Mutating an antibody Fv against a Pelagibacteraceae dehydratase

The target was 4a-hydroxytetrahydrobiopterin dehydratase from an unclassified member of the Pelagibacteraceae, and the sequence used may be one domain of the protein.

Target sequence: MEDWPKDQQGRLSKVFTFKNYRKSFAFVSQVAMLAEKKNHHPEIILDYGKVTISLISHDVQKITERDLELATQIDKIYSA

The site ran along a helical face made of Y21, R22, K23, F25, A26, S29, Q30, M33 and K37. Beside it lay strand residues L46 and D47 and loop residues K19, N20 and Y48. It therefore offered both hydrophobic surface and positive charge.

Starting Fv: VH: EVQLVESGGVVVQPGGSLRLSCAASGFTSIVFMMSWVRQAPGKGLEWVSLILIVLGSTYYADSVKGRFTISRDNSKNSLYLQMSSLRAEDTALYYCASEYMEVEENELYFNSVWGKGTTVTVSS VL: DIQMTQSPSSLSASVGDRVTITCQASQVDDGILNWYQQKPGKAPKLLIYDVDELQTGVPSRFSGSGSGTDFTFTISSLQPEDIATYYCQQESKELWTFGPGTKVDIK

Here is the predicted structure of the unmutated complex.
């Protein structure tokens, strides 16, 4: 997990950029499949060539290991 | 398998209006983009318009901006092109095209599909 | 606006020949270049997307490369079924532009 700043709500939040809608949509699709497999679901905002992912553990209202693990795996998807 | 069937192309007078439809079937896939592309007789391909699915943004070629409107039915199986102020240079075969994702063995695969087109003739 | 050119406008080659088509955009854009095949009387078919990615089910004899404003499409060994017109297409956020096409025939 690298360079996930906290937003004003205390969530881990990172912006990912892409050349076109196809690539940003593919990234969202991969993140959604990962989130479902891990049963931990981020907020995902899709735009043309841009995806914003925000993570927090809502059951305890803070960042937990689940958030850090998912953030690390999301970074791996982006780097691949 | 996704299939696209266009309809609504007819002979119409200059200045007239016409609505093209594109019926999509076989959606077990995630469609993220749909477009209209036209081809005048004996000419190359010309992009007309597109809509980004989920986001809802629409874009148009300069040659049709302000005259054509792309839209999608809320039931999500039909794409439309509403045409107005038609001109002779709008005469073409109009194709509907779609881009979508499939999942196989945890891998994403991109696909593109085109219909066979519907002919619009603008003639007095 | 972006203008696309393709070279050559047409070509004739023998079965087994290597065929190269070039495409040039009038300006560098953040867009992506794609390649389409249109056989006579048929709808276009996407062969290569995002410059060099082969569409599922497309034979490996087709390839793409390039960057900036200059792009190349190659058929490594021309087959009879490759008779078609080939179009490059630049894709950007608000604008798609097709090249004028290259007609490929067999001698």
């Amino acid at each position: 997990m690298e360079d996930w700043p906290k937003d004003q709500q205390g969530r881990l939040s990172k912006v990912f950029t892409f050349k076109n809608y196809r690539k940003s949509f593919a990234f969202v699709s991969q993140v959604a499949m990962l989130a479902e497999k891990k049963n931990h679901h981020p907020e995902i905002i899709l735009d043309y060539g841009k995806v914003t992912i925000s993570l927090i553990s809502h059951d305890v209202q803070k960042i937990t290991e689940r958030d850090l693990e998912l953030a690390t795996q999301i970074d791996k998807i982006y780097s691949a | 398998e996704v299939q696209l069937v266009e309809s609504g192309g007819v002979v119409v007078q200059p200045g007239g209006s016409l609505r093209l439809s594109c019926a999509a079937s076989g959606f077990t896939s995630i469609v993220f983009m749909m477009s209209w592309v036209r081809q005048a007789p004996g000419k190359g391909l010309e992009w007309v318009s597109l809509i980004l699915i989920v986001l809802g943004s629409t874009y148009y070629a300069d040659s049709v901006k302000g005259r054509f409107t792309i839209s999608r039915d809320n039931s999500k199986n039909s794409l439309y092109l509403q045409m107005s102020s038609l001109r002779a240079e709008d005469t073409a075969l109009y194709y509907c095209a779609s881009e979508y994702m499939e999942v196989e063995e945890n891998e994403l695969y991109f696909n593109s599909v085109w219909g066979k087109g519907t002919t619009v003739t603008v003639s007095s | 606006d972006i203008q696309m050119t393709q070279s050559p406008s047409s070509l004739s080659a023998s079965v087994g020949d290597r065929v190269t088509i070039t495409c040039q955009a009038s300006q560098v854009d953040d867009g992506i270049l794609n390649w389409y095949q249109q056989k006579p009387g048929k709808a276009p078919k996407l062969l290569i997307y995002d410059v060099d990615e082969l569409q599922t089910g497309v034979p490996s004899r087709f390839s793409g490369s390039g960057s900036g404003t200059d792009f190349t499409f190659t058929i490594s060994s021309l087959q009879p079924e490759d008779i078609a017109t080939y179009y490059c297409q630049q894709e950007s956020k608000e604008l798609w532009t097709f090249g004028p096409g290259t007609k490929v025939d067999i001698k």

Antibody residues are marked VH or VL and numbered sequentially along each chain, without a standard antibody scheme. All other residues belong to the target. Every structure and binding outcome here is a computer prediction, and none was measured.

In the starting design, CDR-H1 and CDR-H2 covered Y21 and F25, CDR-H3 followed the helix as far as M33, and VL met the K19 to K23 stretch and Y48. Each mutant was built on the best design so far, initially this starting Fv, and compared with it.

Mutant 1. VL K93→I + VL L95→S was predicted to bind much more weakly. In CDR-L3, VL K93 had rested against Y48 and made a backbone hydrogen bond to it, while VL L95 had no lasting contact with the target. The mutant could not be placed reliably, so its contacts were unknown. A branched isoleucine may have fitted poorly beside Y48, or serine may have left the loop less supported.

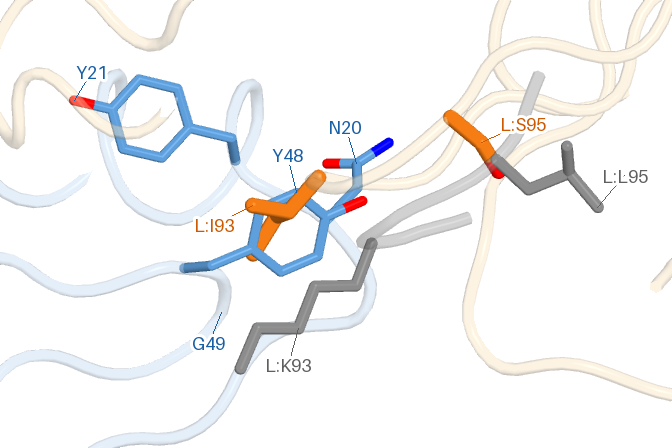
VL K93→I + VL L95→S overlaid on the earlier design's pose near target N20, Y21, Y48 and G49, with old side chains gray, new ones orange and target residues blue. These views use one predicted model apiece and draw its polar contacts as dashes; the discussion ignores those that don't recur across predictions.

Mutant 2. With VH L55→M + VL K93→Y, predicted binding was far weaker. VH L55, in CDR-H2, had lain against Y21 and D47. Methionine is more flexible than leucine, and tyrosine is bulkier than the lysine it replaced next to Y48. Either could have disturbed this corner of the site, but no dependable structure emerged to show how.

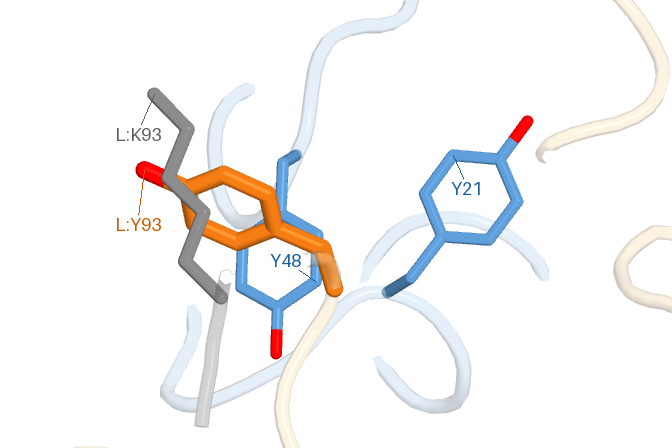
VL K93→Y superimposed on the earlier design's pose, with target Y21 and Y48.

Mutant 3. VH V103→S + VL E91→K was predicted to bind more weakly. VH V103 had covered M33, which serine only grazed. VL E91 had formed a hydrogen bond to N20 and a salt bridge to R22, and lysine held neither. VH L55 gained a backbone hydrogen bond to Y21, but the VH E99 salt bridge to R22, the VL D50 hydrogen bond to N20 and the VL I32 contact with K19 all disappeared. A positive charge beside R22 plausibly unsettled this polar network, although the serine may have contributed to the decline.

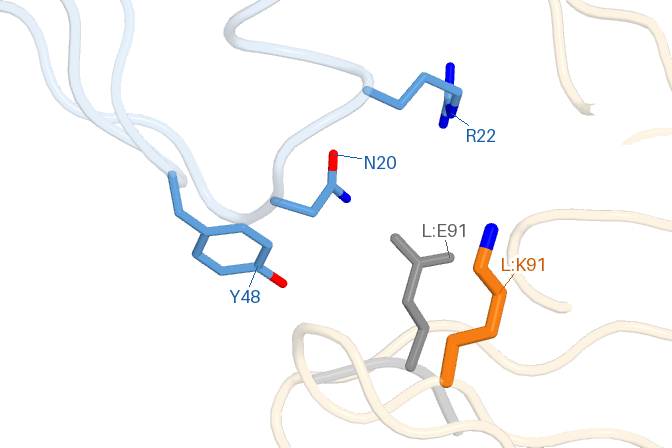
VL E91→K with target N20, R22 and Y48.

Mutant 4. The pair VL D30→T + VL Y49→H was expected to bind much more weakly. VL D30, in CDR-L1, had only brushed K19, whereas the framework residue VL Y49 had leaned against R22. A smaller ring may have sheltered the arginine less well, and removing an acid may have reduced attraction to this basic patch. The mutant's placement was too uncertain to check either idea.

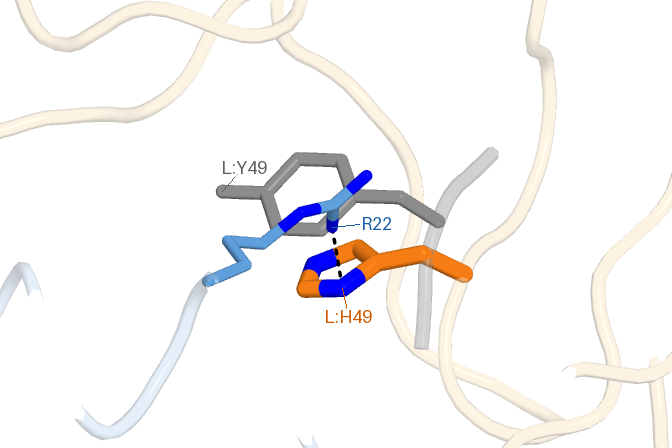
VL Y49→H beside target R22.

Mutant 5. Predicted binding fell sharply with VH F110→Y + VL D50→L, and the complex could not be modelled with confidence. VH F110, in CDR-H3, had pressed against R22. VL D50, in CDR-L2, had made salt bridges to R22 and K23 and a hydrogen bond to N20. Leucine can supply none of those bonds, which made it a likely cause, but the added tyrosine hydroxyl was not tested separately.

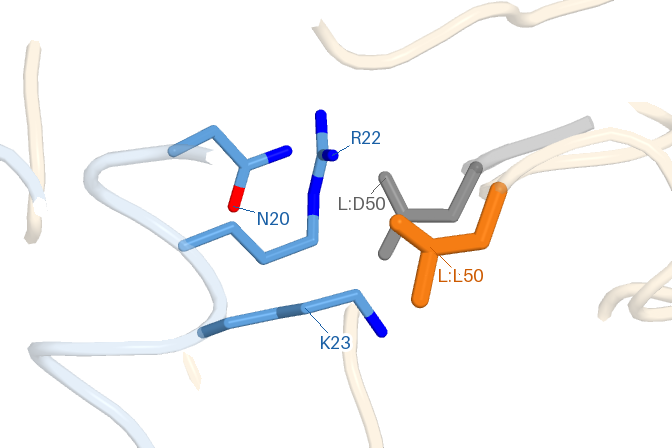
VL D50→L laid over the earlier design's pose, with target N20, R22 and K23.

Mutant 6. VH L52→M + VH L55→Q was predicted to bind far more weakly. Both CDR-H2 leucines had sat against Y21, with VH L55 also reaching D47. No trustworthy pose was found for the mutant. Exchanging compact hydrophobic side chains for longer, flexible ones, one of them polar, may have loosened the fit around the tyrosine ring.

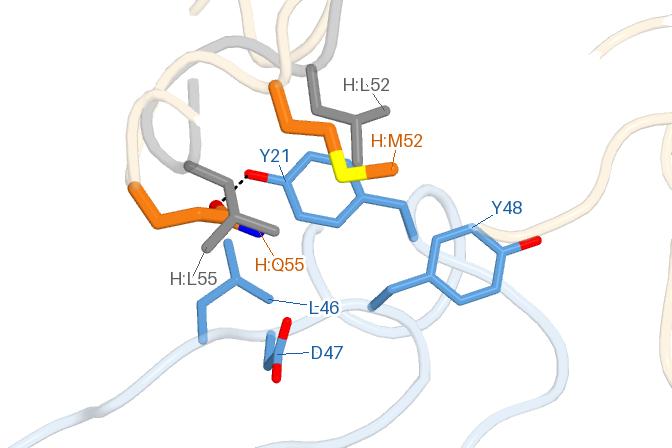
VH L52→M + VH L55→Q with target Y21, L46, D47 and Y48.

Mutant 7. For VH I53→A + VL K93→G, the prediction was much weaker binding, with no settled pose. Both original residues had made backbone hydrogen bonds, VH I53 to Y21 and VL K93 to Y48. Such bonds can survive a substitution, but they depend on loop shape, which the lost side chains may have helped to maintain. Glycine also left no side chain to lie against Y48.

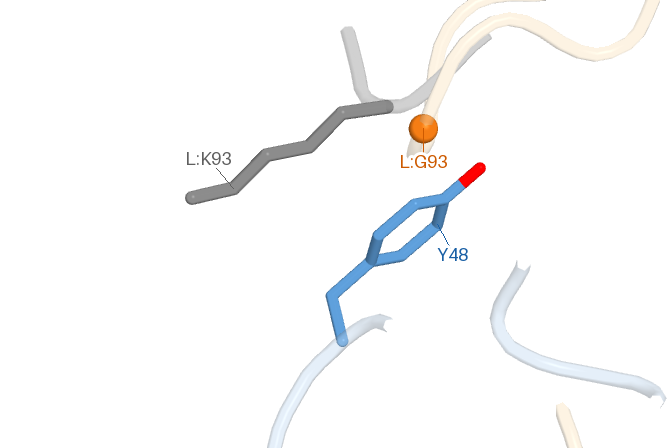
VL K93→G overlaid on the earlier design's pose beside target Y48.

Mutant 8. On its own, VH L55→N was predicted to bind much more weakly. The mutant had no reliable placement, but here the loss could be assigned to a single position. Asparagine is close to leucine in size and far more polar, which suggested that the surface formed by Y21 and D47 favored a nonpolar partner, despite the nearby charge.

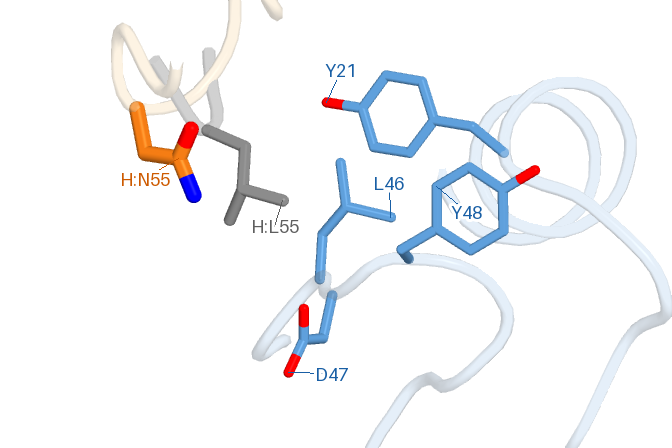
VH L55→N superimposed on the earlier design's pose, with target Y21, L46, D47 and Y48.

Mutant 9. VH V54→M + VH L55→T gave weaker predicted binding. Methionine kept the contacts that valine had made with F25 and L46. Threonine still met Y21 but no longer reached D47, and VL D50 stopped lying closely against R22. The shorter side chain at VH 55 probably covered too little surface, though a cost from methionine could not be excluded. The starting Fv remained the best design so far.

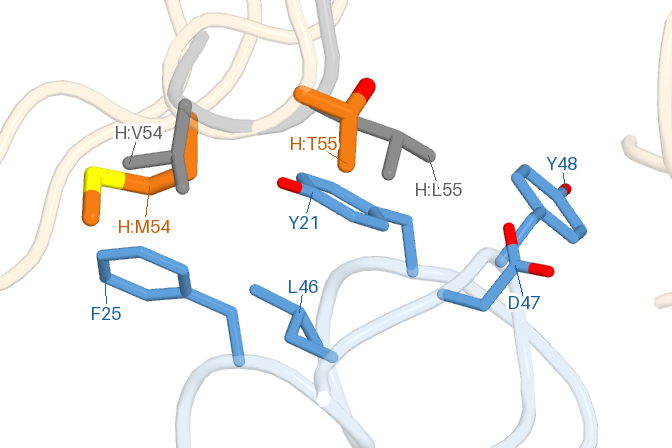
VH V54→M + VH L55→T with target Y21, F25, L46, D47 and Y48.

Mutant 10. VH N106→D + VL I32→T was predicted to bind more tightly. In CDR-H3, VH N106 had made no persistent contact, whereas aspartate formed a salt bridge with K37 at the far end of the site. VL I32 had rested on K19 and N20, and threonine only skimmed these and R22. VH L108 lost its contact with Q30, and VL D50 its close fit against R22. The new charge pair was the likeliest source of the gain, although neither mutation was tried alone. Both were carried forward.

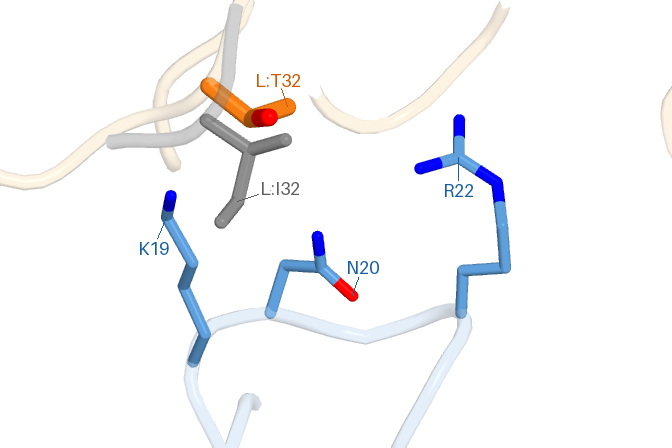
VL I32→T with target K19, N20 and R22.

Mutant 11. The single mutation VH M101→F was predicted to bind more tightly than mutant 10. Methionine at this CDR-H3 position had touched F25 and A26, and phenylalanine kept both while extending to R22. VH V54 also regained contact with F25, and VH L108 with Q30. A broad, rigid ring seemed to fill this part of the helical face better than a flexible chain. This became the best design so far.

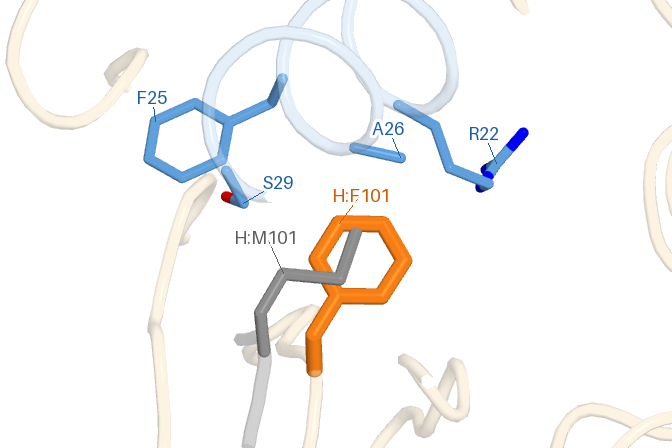
VH M101→F with target R22, F25, A26 and S29.

Mutant 12. VH L52→F + VL D30→G was predicted to bind about as tightly as mutant 11. Phenylalanine added Y48 to the Y21 contact that leucine had made, and VH L55 gained a backbone hydrogen bond to Y21. Glycine gave up the aspartate's faint contact with K19. The effects may have been small or may have cancelled, and neither mutation was kept.

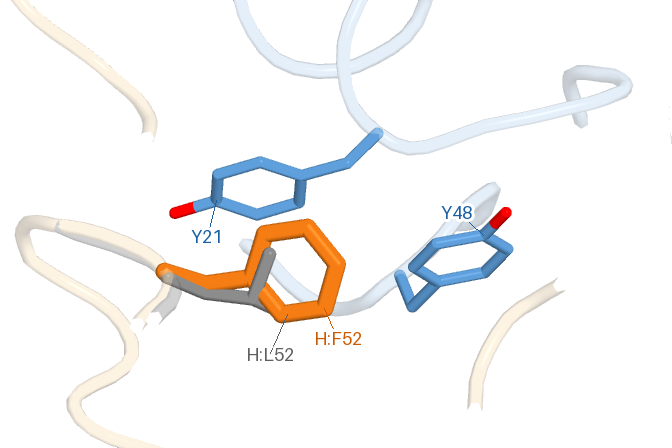
VH L52→F with target Y21 and Y48.

Mutant 13. With VH I53→V + VH F110→W, the Fv was predicted to bind more weakly. Valine preserved the backbone hydrogen bond to Y21, tryptophan still lay against R22, and VH M33 came into contact with Y21. However, both VH E99 and VL E91 lost their salt bridges to R22. The larger ring may have crowded the arginine away from these acids, although the valine's share was unknown.

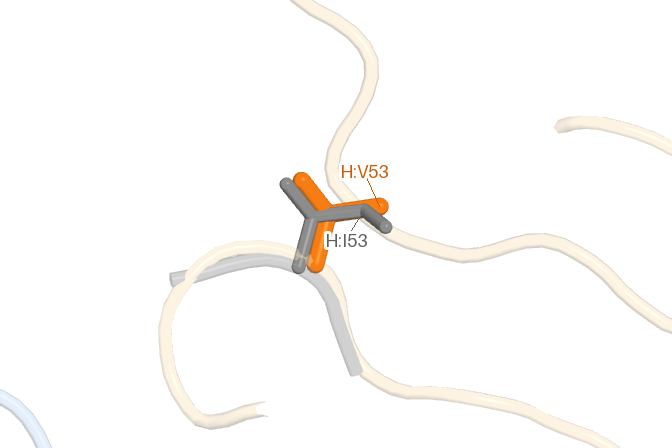
Close-up of VH I53→V, with no target residue near enough to be drawn.

Mutant 14. VH I30→L + VH F110→H was predicted to bind more tightly than mutant 11. In CDR-H1, leucine touched F25 just as isoleucine had. Histidine kept the phenylalanine's contact with R22 and added a hydrogen bond to it. VL D50 settled back against R22, while VH V54 lost contact with F25. A small ring able to accept a hydrogen bond may have suited the crowded surroundings of R22, but the leucine could also have helped. Both mutations entered the best design so far.

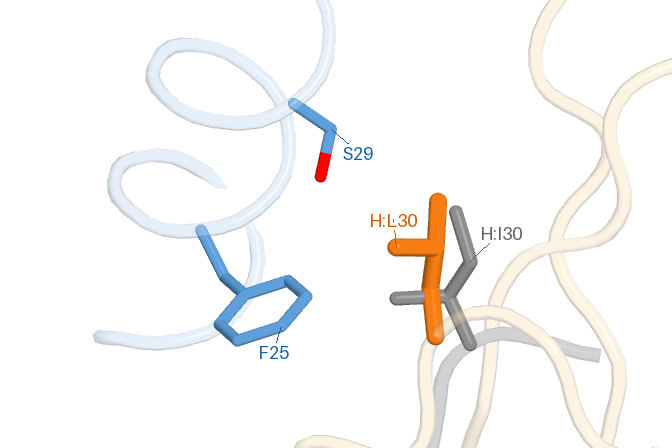
VH I30→L with target F25 and S29.

Mutant 15. Binding was predicted to be much weaker for VH L55→Q + VH L108→S. Glutamine stayed against Y21 and hydrogen-bonded to it and to the L46 backbone, but gave up the leucine's contact with D47. VH L108, in CDR-H3, had spanned A26, S29, Q30 and M33, whereas serine just brushed S29 and Q30. VH V54 recovered F25, but VH L52 lost a contact with Y48 and VH I53 lost its backbone hydrogen bond to Y21. The new polar bonds apparently could not make up for the lost hydrophobic cover.

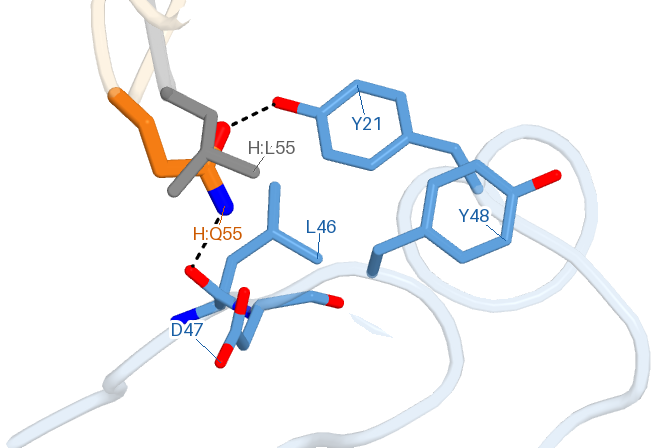
VH L55→Q with target Y21, L46, D47 and Y48.

Mutant 16. VH L55→F + VH V103→A was predicted to bind more weakly than mutant 14. Phenylalanine retained the leucine's contacts with Y21 and D47, including the backbone hydrogen bond to Y21. Alanine, like serine in mutant 3, scarcely reached M33. That gap was the visible loss, though the larger ring at VH 55 may have carried a cost of its own.

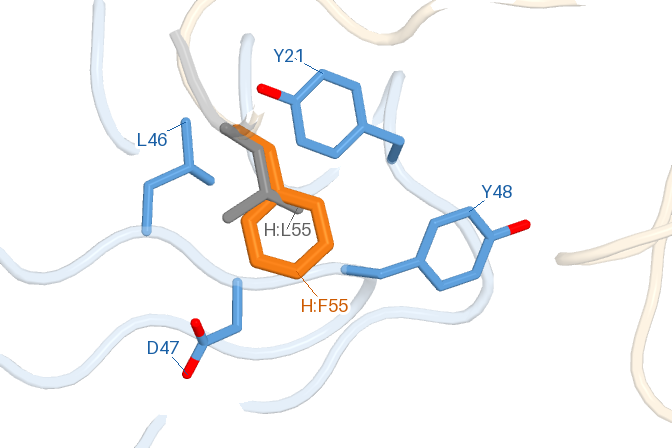
VH L55→F with target Y21, L46, D47 and Y48.

The best design overall was mutant 14, which carried VH I30→L + VH M101→F + VH N106→D + VH F110→H + VL I32→T. It was predicted to bind far more tightly than the starting Fv, and its interface was modelled with confidence.

Final Fv: VH: EVQLVESGGVVVQPGGSLRLSCAASGFTSLVFMMSWVRQAPGKGLEWVSLILIVLGSTYYADSVKGRFTISRDNSKNSLYLQMSSLRAEDTALYYCASEYFEVEEDELYHNSVWGKGTTVTVSS VL: DIQMTQSPSSLSASVGDRVTITCQASQVDDGTLNWYQQKPGKAPKLLIYDVDELQTGVPSRFSGSGSGTDFTFTISSLQPEDIATYYCQQESKELWTFGPGTKVDIK

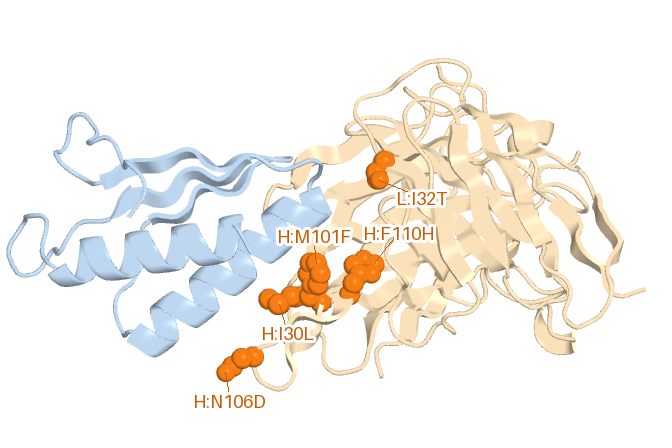
The whole final complex, with the target pale blue, the Fv pale orange and the side chains that differ from the start as orange spheres.

The predictions favored a binder that met this target's positive charges with acids. R22 was the center of that network, with salt bridges from VH E99, VL D50 and VL E91, contact from VL Y49 and VH F32, and a hydrogen bond from the small ring of VH H110. VL D50 also served N20 and K23, and VH D106 paired with K37. Mutants that removed the acid at VL 50 or VL 91, or enlarged the ring at VH 110, fared worse, though each carried a second mutation.

Elsewhere the predictions favored well-fitted hydrophobic side chains: VH F32, VH L52 and VH L55 around Y21, VH L30 at F25, an aromatic VH F101 over F25 and A26, and VH V103 and VH L108 toward M33. The clearest single-position evidence was for phenylalanine over methionine at VH 101 and leucine over asparagine at VH 55. No mutant that replaced VH L55, or VL K93 beside Y48, matched its parent. The changes to avoid, on these predictions, were polar side chains at VH 55 and, less certainly, replacing VL K93 or shrinking the side chains that covered M33.